# Fitting a minibinder to a tyrosine on a bacterial four-helix bundle

A tyrosine sits in the middle of this site, on the helical surface of a bacterial four-helix bundle protein. The binder facing it is an 81-residue miniprotein.

Target sequence: MKGFRGLKVWQEGKELAVEIYKITQKGAFYRDFSLKDQIRRSGVSFPSNIAEGDERETNREAVRFFYMAKGSLAELQTQLEIAFEIGYIDEATFRQLDEKCASLGKKLGSLIKYRSKGNGRKERGNG

Starting binder: MLPPSELRALQRRVRARVRREGGDARALRAVDRLFRRLARGEPPALAFAAVARDPEGGEPLDDETLDWIADAAQEVDELLQ

Computed backbone of the complex, before any changes:
């Protein structure tokens, strides 16, 4: 795959955003328009900022957008924990999604370190 | 969490770097807003996002200021690992 679509962190982030839409389409979560809207925005912002950063020519610009994505991920994790504690999602769903967020955070952290060292765009399938 | 004294020392170093690189008073205030959030224990990425998305006076921070505060947030992240 070419461009940001070849990044695993983007692919998995996009899949997570789709999952956020699915879990917010049902039950009490669906009826809480405020939290539903906020968590959907955080979920979409994560892969969106990765895509934008990967398209930047300079590593410093790329890292800035990746840090925005990292912030969106932290917001998403907070919103998922709130959703679990108020009973909108069950424990199994929360743990699955929280683990996915943690995994994405590690992948994004590695990408940030790679670009911060002055390396160009990461080749897909290579470090 | 970094000890408060280490966080303040890092803040001074970041401010000095920003001044050397031509940052203005607004840029220095953005750095200070970041470090206030860090001192409260906010995760660095969340602290950065909050400063970037709600800038002083409502006008977006310029790219160089965003770079400085992103660099600082990354430095704290690396120290916490």
């Amino acid at each position: 795959m070419k461009g940001f679509r070849g990044l695993k962190v983007w692919q998995e982030g996009k899949e997570l955003a789709v999952e956020i839409y699915k879990i917010t389409q049902k039950g009490a979560f669906y009826r809480d328009f405020s939290l539903k809207d906020q968590i959907r925005r955080s979920g979409v912002s994560f892969p969106s900022n990765i895509a934008e950063g990967d398209e930047r020519e300079t590593n410093r610009e790329a890292v800035r957008f990746f840090y925005m994505a990292k912030g969106s991920l932290a917001e998403l994790q907070t919103q998922l924990e709130i959703a679990f504690e108020i009973g909108y999602i069950d424990e199994a769903t929360f743990r699955q999604l929280d683990e996915k967020c943690a995994s994405l955070g590690k992948k994004l952290g590695s990408l940030i370190k790679y670009r911060s060292k002055g390396n160009g765009r990461k080749e897909r399938g290579n470090g | 969490m970094l000890p408060p004294s280490e966080l303040r020392a890092l803040q001074r170093r970041v401010r000095a770097r920003v001044r050397r690189e031509g940052g203005d008073a607004r840029a220095l205030r953005a750095v200070d807003r970041l470090f206030r959030r860090l001192a409260r224990g906010e995760p660095p990425a969340l602290a950065f996002a909050a400063v970037a998305r709600d800038p002083e006076g409502g006008e977006p921070l310029d790219d160089e200021t965003l770079d400085w505060i992103a660099d600082a947030a990354q430095e704290v992240d690396e120290l916490l690992q």

The tyrosine is the target's Y67, with R60 and R64 to one side and M68, K70 and E75 to the other. The binder meets this surface with helices 3 and 4. All structures and outcomes here are computer predictions, untested by experiment. Mutations are always in the binder, and each variant is compared with the parent sequence, meaning the best design up to that point.

## 1. D54S

D54 lies in a binder loop and has no consistent contact with the target. With serine there, predicted binding is about the same, so the parent sequence stays. S54 makes no stable contact either, and the loss of a hydrogen bond between binder R53 and target S72 has little apparent cost.

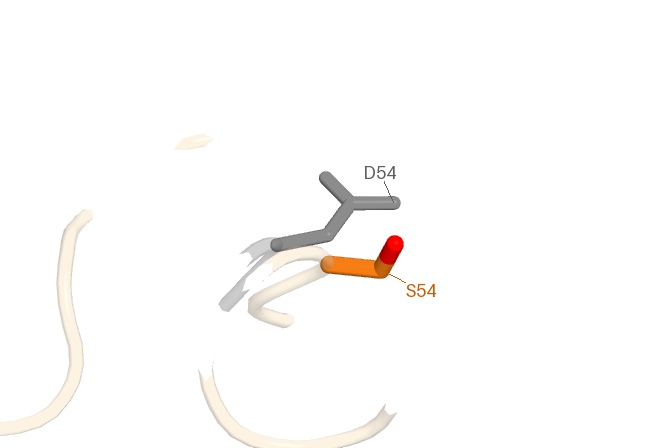
D54S, with no target residue near enough to draw; close-ups show old side chains in gray, new ones in orange and target residues in blue. Here and below, any dashes link polar atoms that lie close in one sampled model; a bond that most other predictions lack is treated as absent in the text.

## 2. F48Y and L66F

F48, on helix 3, rests against the target's Y67 and M68, while L66, on helix 4, touches target R64. The double mutant is less likely to bind, by the model, and is dropped. It has no reliable bound structure to inspect. Both side chains grow, so crowding is plausible, but neither mutation can be singled out.

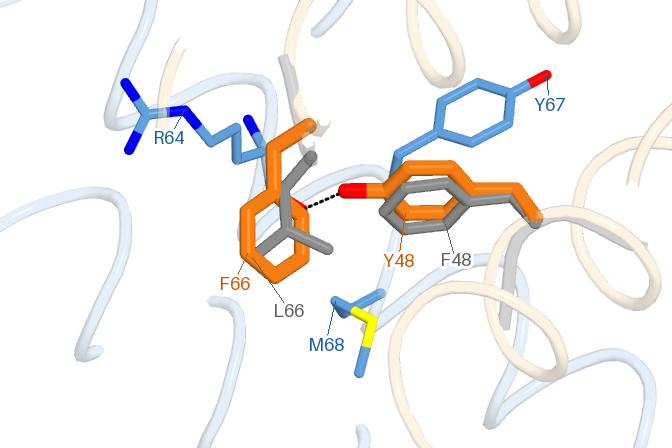
F48Y and L66F with target R64, Y67 and M68.

## 3. F48S and A70D

This variant replaces the F48 ring that covers target Y67 and M68, along with A70 on helix 4, which only grazes target R64. It is predicted to bind more weakly and is set aside. Its placement is uncertain. Losing the ring could cost nonpolar contact, and the aspartate could put a charge where water has poor access.

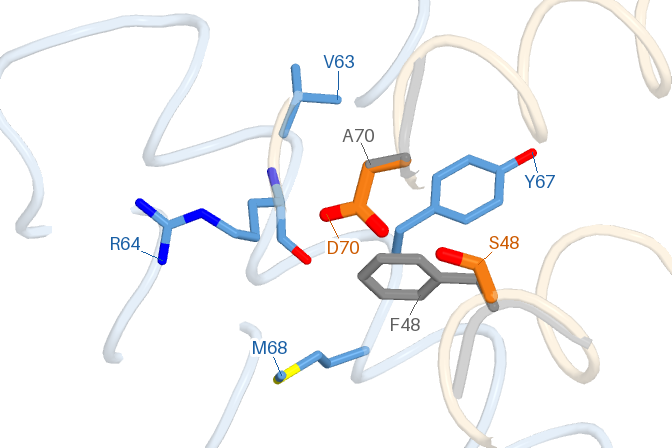
F48S and A70D, laid onto the earlier design's pose, with target V63, R64, Y67 and M68.

## 4. D67E

D67, on binder helix 4, forms salt bridges with the target's R60 and R64. Glutamate keeps the charge and adds a methylene. By the model, this variant is less likely to bind, so aspartate stays. No dependable pose emerges, but the shorter side chain may hold its carboxylate at a better distance from the arginines.

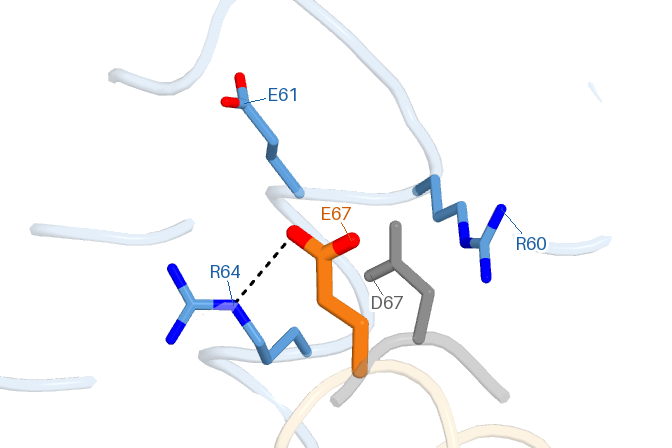
D67E with target R60, E61 and R64.

## 5. A45T

A45, on helix 3, sits against target Y67 and K70. Predicted binding is weaker with threonine, and the mutation is discarded. The model cannot place this variant with confidence. A beta-branched side chain may be too bulky here, and threonine also favors helices less than alanine does.

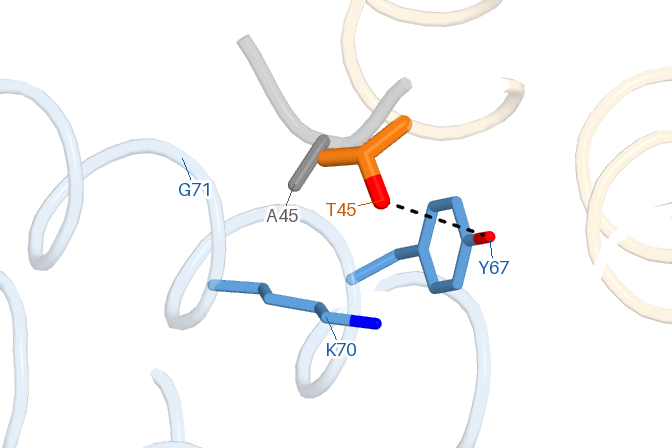
A45T with target Y67, K70 and G71.

## 6. Q74M

Q74, on helix 4, leans on target Y67 and hydrogen-bonds to target S116. The methionine variant is predicted to bind more tightly and becomes the parent sequence.

M74 gives up that hydrogen bond but touches both V63 and Y67 of the target, and a backbone hydrogen bond appears between binder A45 and target Y67. A flexible, nonpolar chain probably suits this valine and ring better than an amide does.

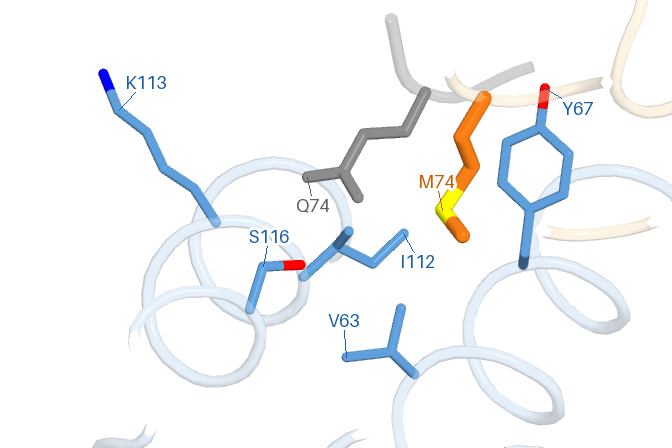
Q74M with target V63, Y67, I112, K113 and S116.

## 7. R53D and D71R

R53, on helix 3, has a salt bridge to target E75 and a hydrogen bond to target S72. D71, on helix 4, pairs with target R60. With both charges reversed, the binder is far less likely to bind, by the model, and the parent sequence stands. There is no trustworthy pose, but each new residue would face a like charge, so repulsion at either or both places is a reasonable inference.

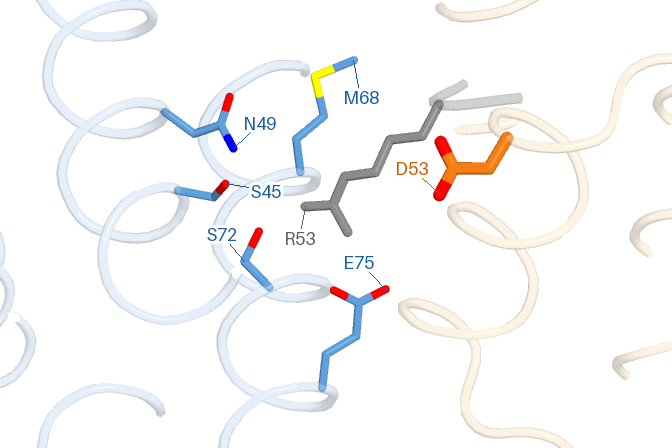
R53D with target S45, N49, M68, S72 and E75.

## 8. F48Y and A49M

In the current parent sequence, F48 contacts target R64, Y67 and M68, and its helix 3 neighbor A49 just brushes target M68 and G71. The pair of mutations is predicted to bind more tightly, and both are carried forward.

Y48 keeps the same partners, while M49 stretches across target M68, G71, S72 and E75. Glycine has no side chain, so G71 plausibly leaves a hollow for methionine to fill, though A49M is not tested alone. Tyrosine at 48 is evidently acceptable in this setting, which casts some suspicion on L66F in variant 2.

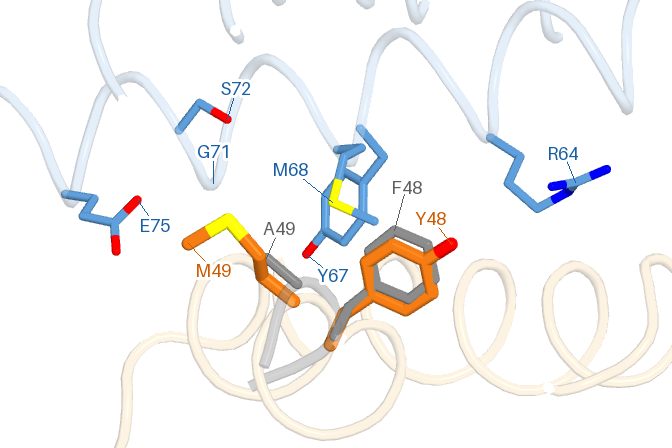
F48Y and A49M with target R64, Y67, M68, G71, S72 and E75.

## 9. M74L

M74 lies against target V63 and Y67. Swapping it for leucine gives a variant predicted to bind more weakly, so methionine remains. L74 still touches target Y67 but trades V63 for I112. Both side chains are hydrophobic and similar in size, which suggests that shape matters and the unbranched one fits better.

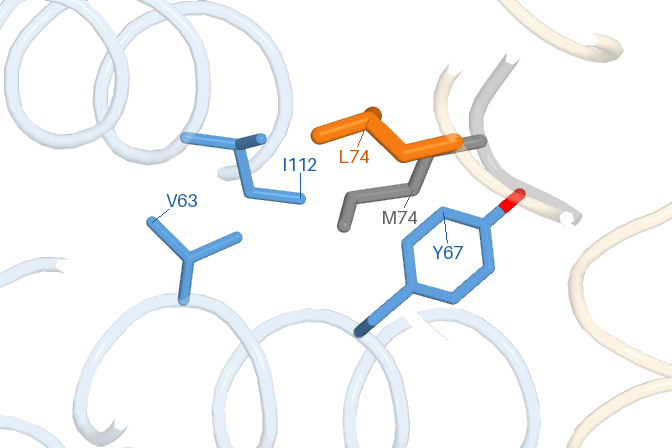
M74L with target V63, Y67 and I112.

## 10. G57N

G57 is a loop residue with no lasting target contact. Asparagine leaves the predicted binding essentially unchanged and is not adopted. N57 also stays clear of the target, as expected for a position outside the interface.

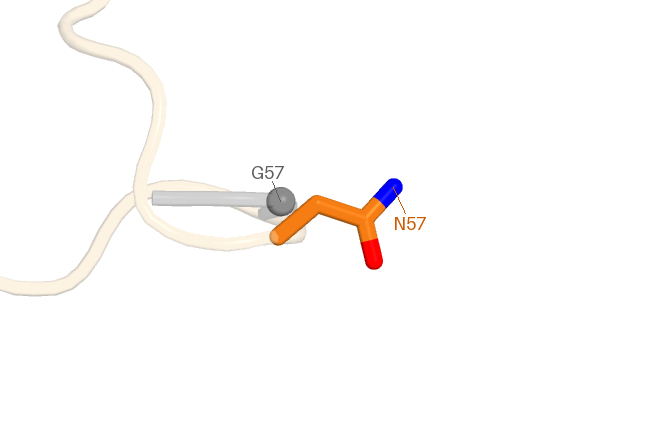
G57N, with no target residue close enough to be drawn.

## 11. A70L

A70, on helix 4, touches only R64 of the target. With leucine, the binder is predicted to bind much more tightly, and this becomes the parent sequence.

L70 contacts target R60, R64 and Y67. Arginine has a hydrocarbon stem beneath its charged tip, so leucine probably fills a largely nonpolar gap between those stems and the ring. That would also fit the result with aspartate in variant 3. The gain comes despite lost contacts between binder A45 and target Y67 (the backbone hydrogen bond), binder L46 and target A74, and binder D77 and target K70 (a salt bridge).

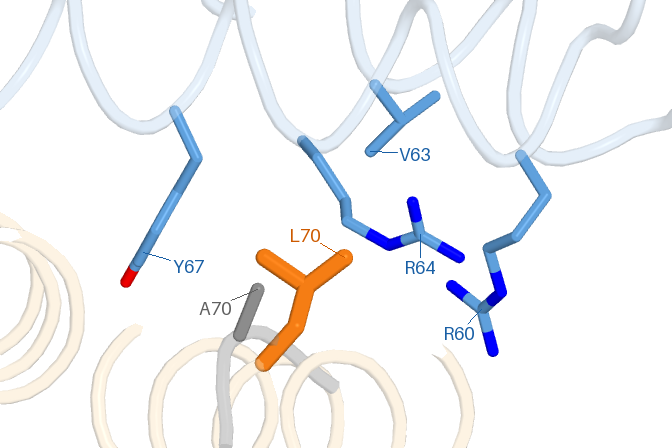
A70L with target R60, V63, R64 and Y67.

## 12. M74F

M74, still against target V63 and Y67, is changed to phenylalanine. The variant is much less likely to bind, by the model, and is dropped.

F74 keeps both partners and adds target I112, and binder D77 regains its salt bridge to target K70. However, binder L70 loses touch with target R60. The rigid ring may shift helix 4 out of its best position; in any case, extra contacts do not guarantee a better prediction.

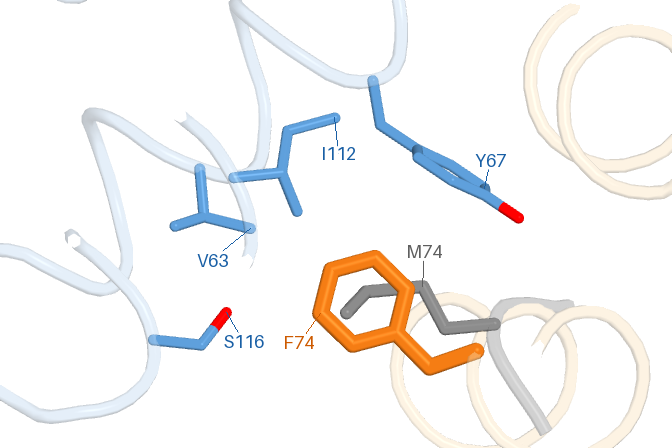
M74F with target V63, Y67, I112 and S116.

## 13. L66I and M74G

Both mutations fall on helix 4, where L66 touches target R64 and M74 covers target V63 and Y67. Predicted binding is far weaker, and neither is kept.

I66 still meets target R64, but G74 hardly reaches Y67. Binder L70 again loses target R60, while binder Y48 gains a hydrogen bond to the backbone of target R64. Glycine empties the methionine's space and tends to destabilize helices, making it the likelier cause, although isoleucine may contribute.

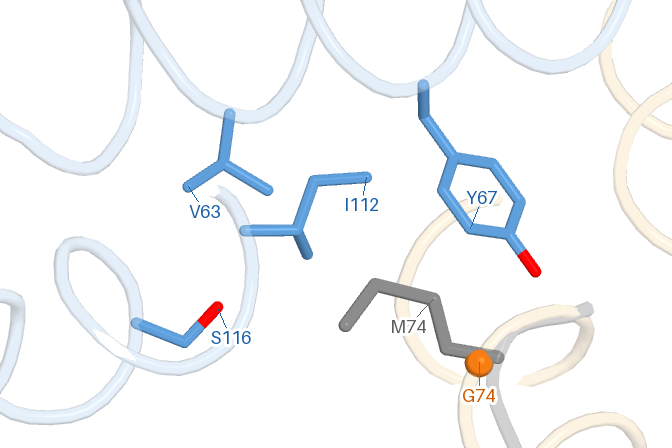
M74G with target V63, Y67, I112 and S116.

## 14. D63E and M74F

D63, on helix 4, forms a salt bridge with target R64 while sitting near the like-charged target E61. It is lengthened to glutamate, and M74, beside target V63 and Y67, becomes phenylalanine. This variant is predicted to bind far more weakly, leaving the parent sequence in place.

E63 loses target R64 yet remains near E61, and F74 touches only target I112. The salt bridge from binder D77 to target K70 returns. Since M74F alone causes a large drop, the effect of D63E is unclear.

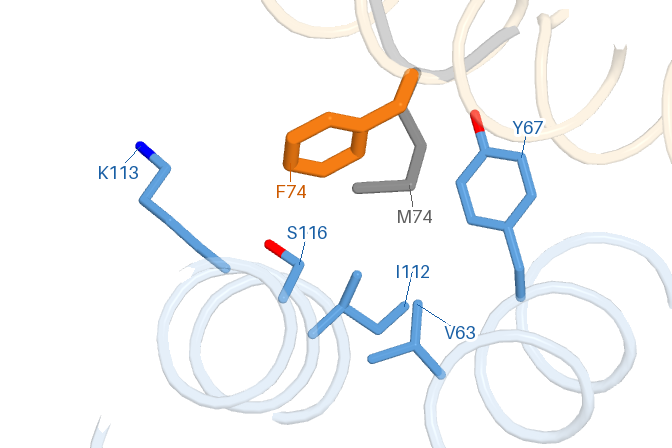
M74F with target V63, Y67, I112, K113 and S116.

## 15. L46Y and D77E

L46, on helix 3, rests on target E75, and D77, on helix 4, hydrogen-bonds to target Y67. Together the mutations make the binder more likely to bind, by the model, and both enter the parent sequence.

Y46 stays against target E75. E77 keeps the hydrogen bond, lies along the Y67 ring and forms a salt bridge with target K70. Its extra reach probably lets it serve both partners, but Y46 may share the credit.

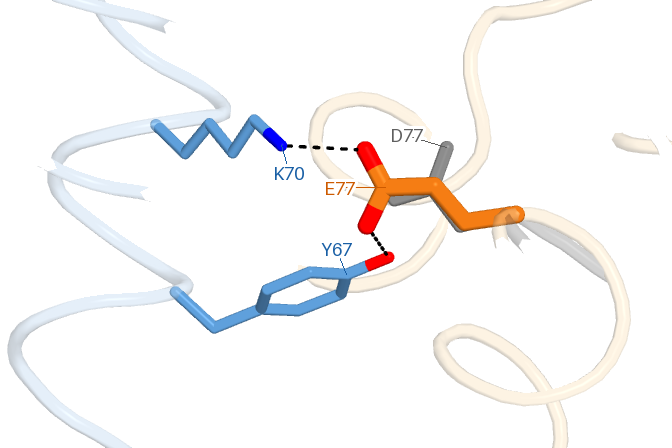
D77E with target Y67 and K70.

## 16. M49A and E77D

M49 spans target M68, G71, S72 and E75, and E77 engages target Y67 and K70. Returning both to their starting residues makes the binder far less likely to bind, by the model, so the reversions are rejected.

A49 reaches only target M68, and D77 retains just the hydrogen bond to target Y67. The result supports longer side chains at one or both positions without separating their contributions.

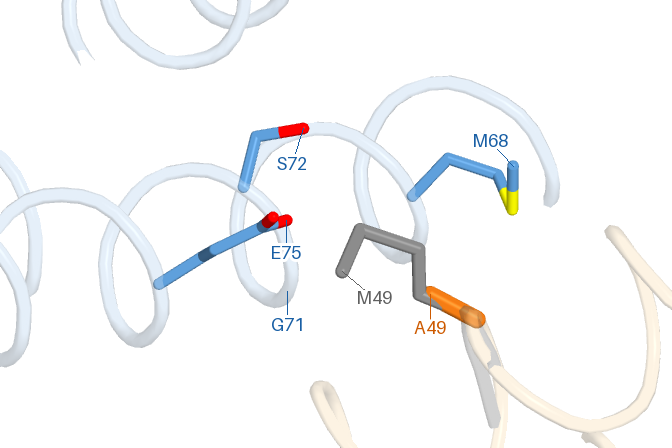
M49A with target M68, G71, S72 and E75.

## What this target wants from a binder

The best design is variant 15, carrying L46Y, F48Y, A49M, A70L, Q74M and D77E. It is predicted to bind much more tightly than the starting binder, and its interface is modelled with confidence.

Final binder: MLPPSELRALQRRVRARVRREGGDARALRAVDRLFRRLARGEPPAYAYMAVARDPEGGEPLDDETLDWILDAAMEVEELLQ

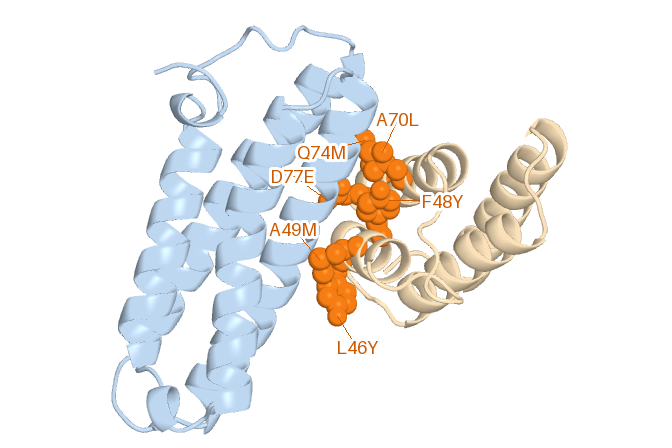
The final complex, with the target in pale blue, the binder in pale orange and side chains that differ from the start as orange spheres.

The predictions favor enclosing target Y67 with well-fitted side chains. The clearest evidence is for leucine at binder position 70, against target R60, R64 and Y67, and methionine at 74, against target V63 and Y67. A small alanine at 45 and an aromatic ring at 48 flank the tyrosine from helix 3. Methionine at 49, over target G71, and glutamate at 77, reaching target Y67 and K70, are also favored, though only on evidence from paired mutations.

Around this core, the favored designs keep complementary charges: binder D63, D67 and D71 toward target R60 and R64, and binder R53 toward target E75. The predictions argue against reversing the charges at 53 and 71 together, lengthening D67, putting threonine at 45, or replacing M74 with a branched, aromatic or very small residue. The changes tried at loop positions 54 and 57 make little predicted difference.